Client: My target is the Legionella UPF0235 protein Lspi_0812: MPDTINYSISVPKVSYQPWLERFPDYLQLTLRVKPASRVNALFIDNANRLQLTLKAKPQDGKANKMLIVYLAKLLRLTQKQVIITAGLQARDKKVRLLVPGVMQEALVNALYECILIQSP

The starting binder is an antibody Fv: VH: QVQLQQSGPRLVRPSQTLSLTCAISGDSITKRGVSWSWIRQSPSRGLEWLGRTKVGYYQRNDYAVSVKSRITVNPDTSRNQFTLQLNSVTPEDTALYYCARATVLGDELSFVFDYWGQGTLVTVSS VL: QSALTQPASVSGSPGQSITISCTGTSSDIEEVYVDSWYQQHPDKAPKVLLYEDSKRPSGVSSRFSGSKSGNTASLTISGLQAEDQADYHCSSPSSDFDWVFGGGTKLTVL

Where does it sit?

Consultant: It covers the target loop around R38, the helix bearing Y70, K73 and L74, and the stretch from N109 toward the C-terminus. Binder residues are marked heavy or light and numbered sequentially along each chain; unmarked residues are the target's. All structures and outcomes here come from computer predictions of the interface, not from measurements.

Client: What does heavy K31W do in CDR-H1?

Consultant: The lysine has no stable target contact, and computed binding is about unchanged. The pose shifts, but tryptophan finds no lasting partner either. The starting design remains our template, the best so far.

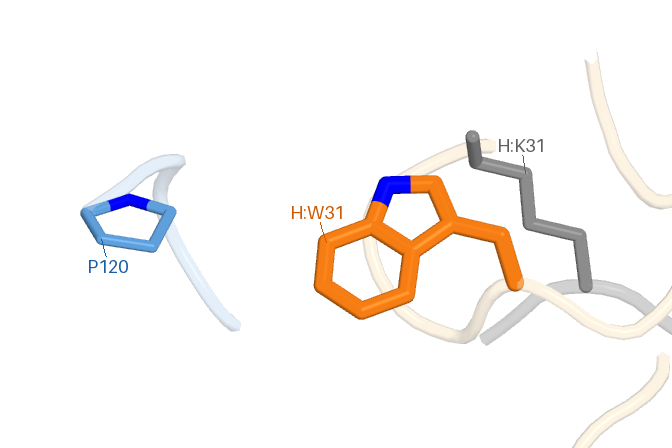
Heavy K31W near P120, with the old side chain gray, the new one orange and target residues blue. Only one of the repeated predictions is pictured each time, with dashes for its possible hydrogen bonds; some don't hold up in repeat predictions, and the text doesn't count them.

Client: And heavy L109K, in CDR-H3?

Consultant: The leucine rests against Y7, V39, F43 and L116. Computed binding goes up, making this mutant the template. Lysine keeps F43 and L116, probably through its hydrocarbon stem, and hydrogen-bonds to Q118. CDR-H2 contacts also rearrange, so the gain may not be local.

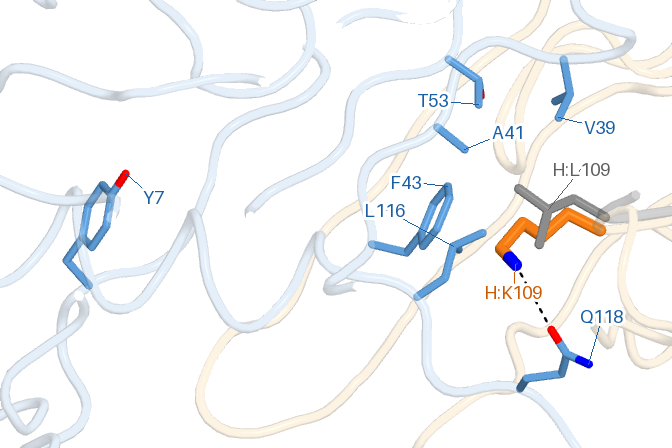
Heavy L109K among Y7, V39, F43, L116 and Q118.

Client: What about light S26W, in CDR-L1?

Consultant: The serine only grazes K57. This substitution is expected to hurt. Tryptophan merely brushes K62, while light S27 and light I29 lose backbone hydrogen bonds to K57, suggesting that its bulk displaces the loop.

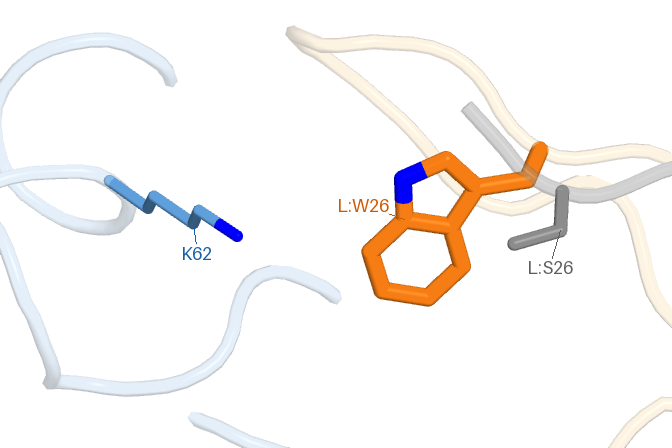
Light S26W near K62, with the old binder overlaid on the new pose.

Client: How does heavy Y58W fare in CDR-H2?

Consultant: The tyrosine contacts I5, N6, Y7, V11, N109, A110 and E113. Tryptophan is expected to help and joins the template. It keeps I5 and A110 and reaches L75, R76 and L107, while heavy Y57 pairs its backbone with that of N6. The larger ring plausibly fills this mostly nonpolar patch better, outweighing a lost salt bridge between heavy D62 and R76.

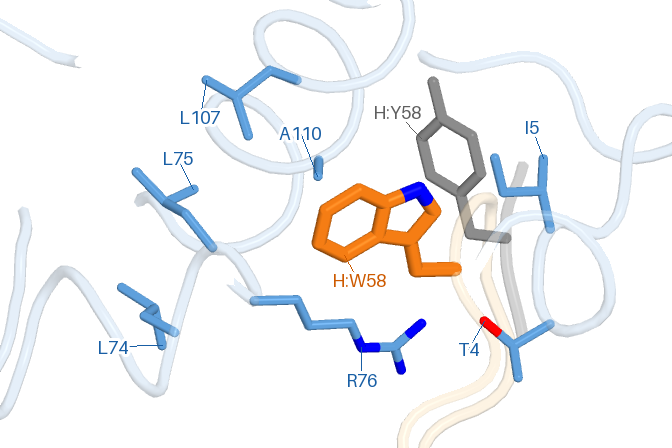
Heavy Y58W among I5, L75, R76, L107 and A110.

Client: What happens with light D35A?

Consultant: This CDR-L1 aspartate forms a salt bridge with R38. Computed binding drops sharply. Alanine makes no stable contact, and heavy F111 loses V39 and L116. Neighbors pick up R38, but apparently cannot replace the negative charge.

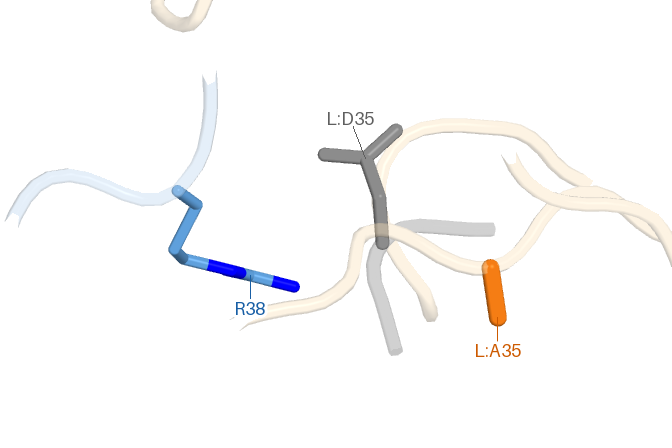
Light D35A beside R38.

Client: And light P93S, in CDR-L3?

Consultant: The proline lightly touches R38, V39 and K55. Computed binding holds level, so the template stands. Serine still skims R38 and V39, and gains and losses elsewhere may cancel.

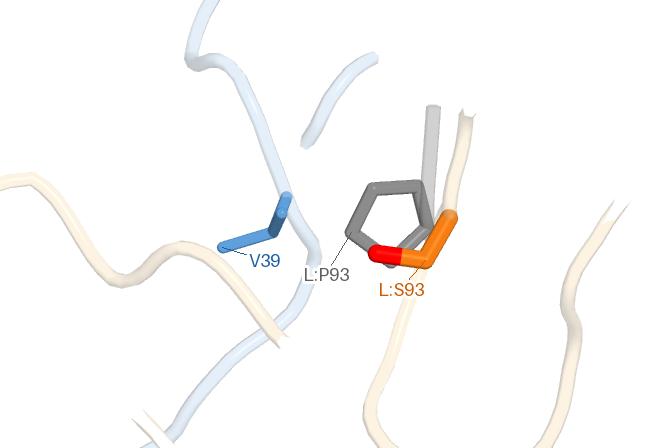
Light P93S beside V39.

Client: What of heavy V55L, in CDR-H2?

Consultant: The valine just reaches I9. Little change is predicted, and valine stays. Leucine has no consistent partner, suggesting that neither side chain contributes much directly.

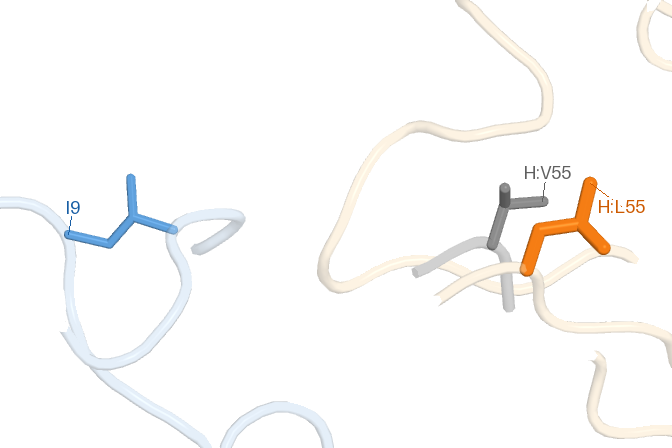
Heavy V55L near I9.

Client: And next door, heavy G56Y?

Consultant: The glycine makes glancing contact with N6, I9 and E113. This mutant's computed binding goes far down. Tyrosine lies against I9 and E113 and makes a backbone hydrogen bond to N6, but heavy Y57 loses I5 and A106, and heavy W58 loses L75. Glycine's small size or flexibility probably lets those rings settle.

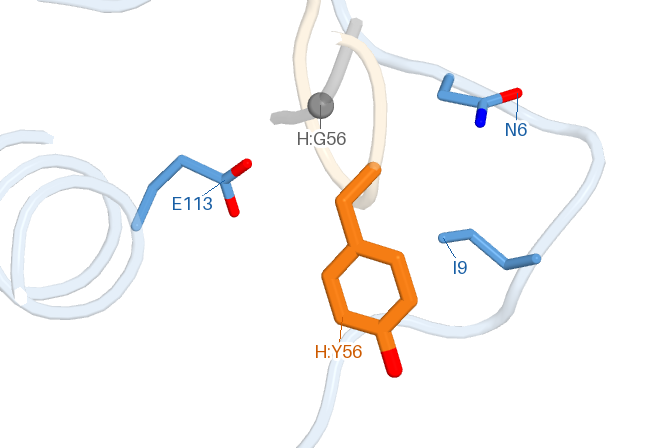
Heavy G56Y with N6, I9 and E113.

Client: What does heavy W58K do?

Consultant: The tryptophan lies against I5, L75, R76, L107 and A110. Computed binding goes down. Lysine holds none of these, and heavy Y57 loses its backbone pairing with N6. A flexible, charged chain seems a poor substitute for a broad ring here.

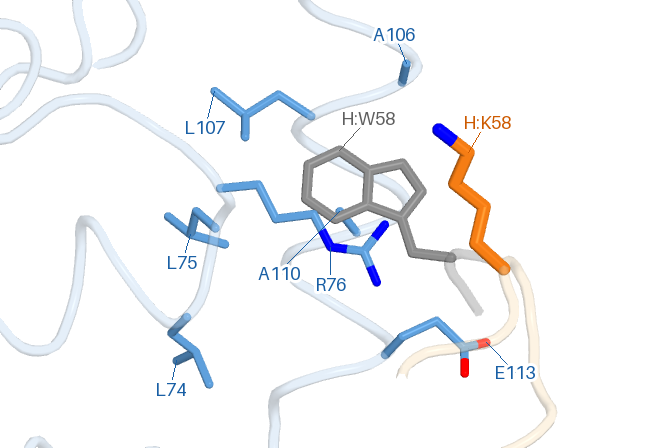
Heavy W58K near L75, R76, L107 and A110.

Client: How about heavy Y57S?

Consultant: The tyrosine touches I5, V11, A106 and N109, with backbone hydrogen bonds to N6 and E113. The substitution is expected to hurt badly. Serine offers only a hydrogen bond to E113, and heavy Q59 loses its backbone pairing with T4. The ring likely braces the loop against the target's N-terminal segment.

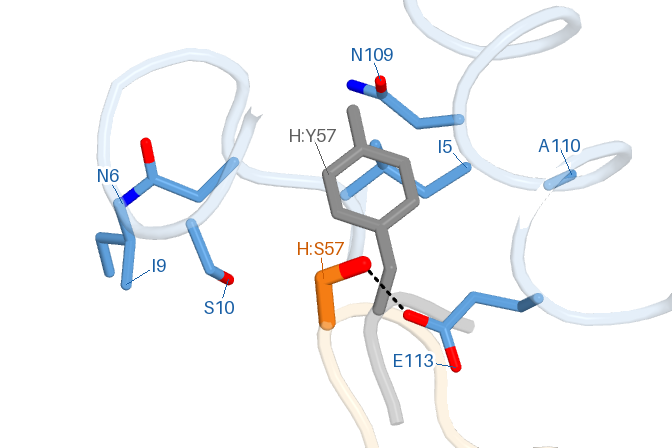
Heavy Y57S near I5, N6, N109 and E113.

Client: And light F97W, in CDR-L3?

Consultant: The phenylalanine sits on Y70 and K73. Computed binding rises, and this mutant becomes the template. Tryptophan keeps both contacts and adds L74, probably because its wider ring covers more of the helix.

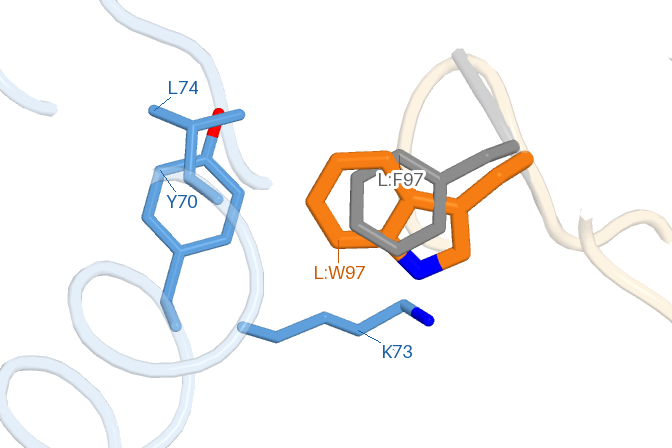
Light F97W against Y70, K73 and L74.

Client: What if heavy W58Y restores the original residue?

Consultant: Here the tryptophan contacts I5, L75, R76 and A110. Reverting lowers computed binding. Tyrosine retains only A110, and the neighboring backbone bonds to T4 and N6 disappear, suggesting that ring size matters as well as aromatic character.

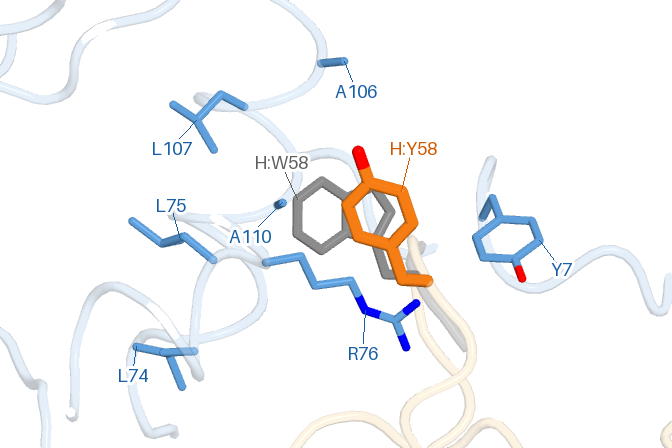
Heavy W58Y near L75, R76 and A110.

Client: What does heavy Y57S do on this template?

Consultant: The tyrosine has the same partners as before, plus a hydrogen bond to N109. Computed binding falls, though less steeply than last time. Serine bonds to E113 through backbone and side chain, which apparently cannot make up for the ring's lost packing.

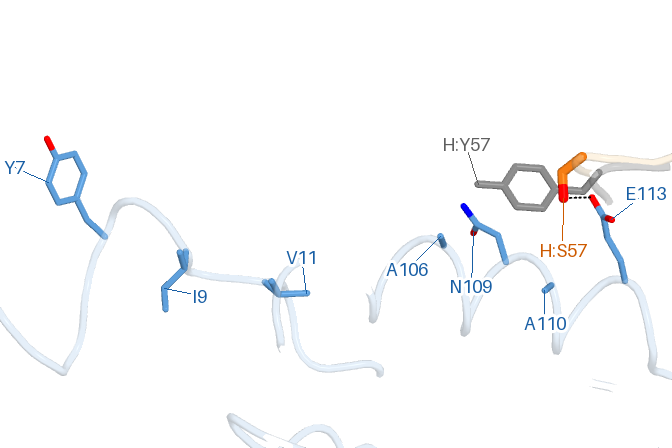
Heavy Y57S near V11, A106, N109 and E113.

Client: And light Y33T, in CDR-L1?

Consultant: The tyrosine leans on R38. The substitution is expected neither to help nor to hurt, and is not kept. Threonine loses the contact, but light D35 and light E52 now press against R38, perhaps compensating.

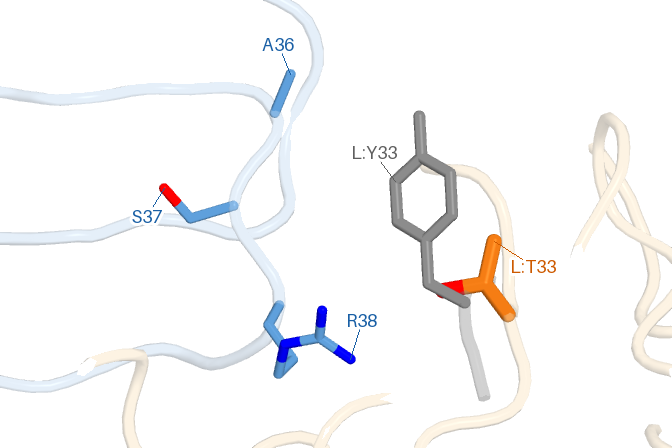
Light Y33T beside A36, S37 and R38.

Client: How does heavy K109Y compare?

Consultant: The lysine now rests on F43 and L116, without its earlier bond to Q118. Computed binding stays about the same, so lysine remains. Tyrosine touches the same pair, implying that a positive charge is not required. These contacts do not explain why leucine fares less well.

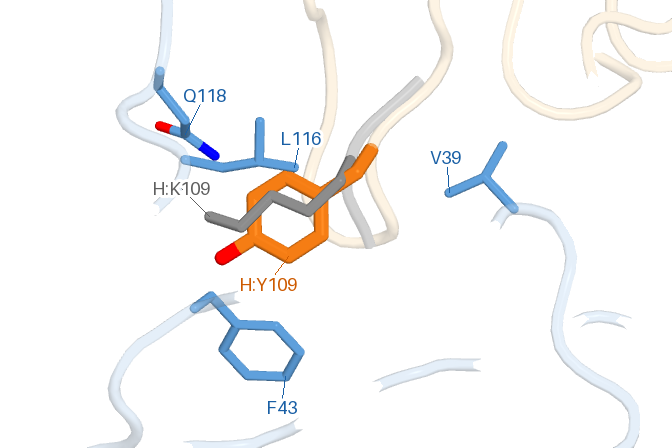
Heavy K109Y with V39, F43, L116 and Q118.

Client: What about heavy V104Y, in CDR-H3?

Consultant: The valine scarcely reaches L116. Tyrosine is expected to hurt. It settles against L116, but heavy F111 loses that residue and light S94 loses a hydrogen bond to K55. The new ring may compete for surface that is already covered.

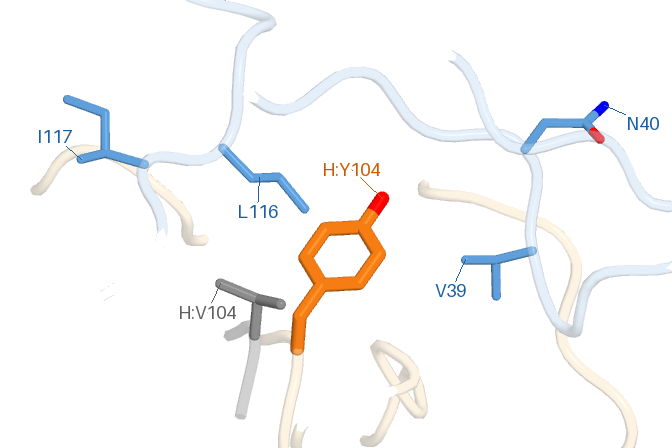
Heavy V104Y near V39, N40, L116 and I117.

Client: Which design comes out best overall?

Consultant: The one carrying heavy Y58W/L109K and light F97W. Its computed binding is far above the start, and its interface is confidently predicted.

Its sequence is: VH: QVQLQQSGPRLVRPSQTLSLTCAISGDSITKRGVSWSWIRQSPSRGLEWLGRTKVGYWQRNDYAVSVKSRITVNPDTSRNQFTLQLNSVTPEDTALYYCARATVLGDEKSFVFDYWGQGTLVTVSS VL: QSALTQPASVSGSPGQSITISCTGTSSDIEEVYVDSWYQQHPDKAPKVLLYEDSKRPSGVSSRFSGSKSGNTASLTISGLQAEDQADYHCSSPSSDWDWVFGGGTKLTVL

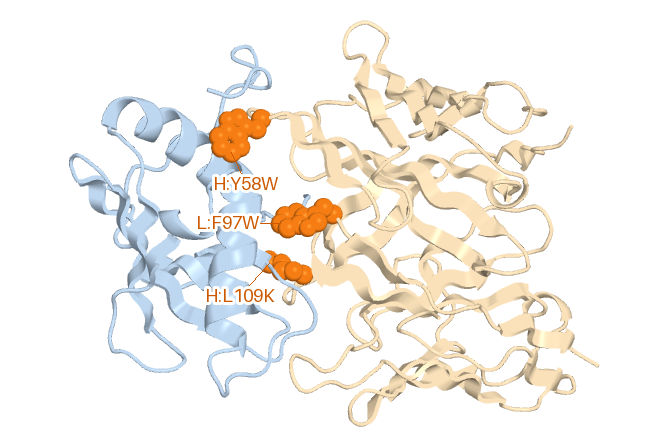
The whole final complex, with the target pale blue, the binder pale orange and the substituted side chains as orange spheres.

Client: So what does this target want from a binder?

Consultant: The predictions favor large aromatic side chains at three positions: tyrosine at heavy 57 against I5, V11, A106 and N109; tryptophan at heavy 58 against I5, L75, R76 and A110; and tryptophan at light 97 across Y70, K73 and L74. Over F43 and L116, lysine and tyrosine serve about equally at heavy 109, with heavy F111 covering V39 and L116 alongside.

They also favor acidic residues around R38. Heavy E108 and light D53 form its salt bridges in the final model, and light D35 looks worth keeping even though its own bridge is not consistently present.

The predictions argue against smaller replacements at heavy 57 or heavy 58, and against bulky rings at heavy G56, heavy V104 or light S26, where a new contact comes with losses for other binder residues.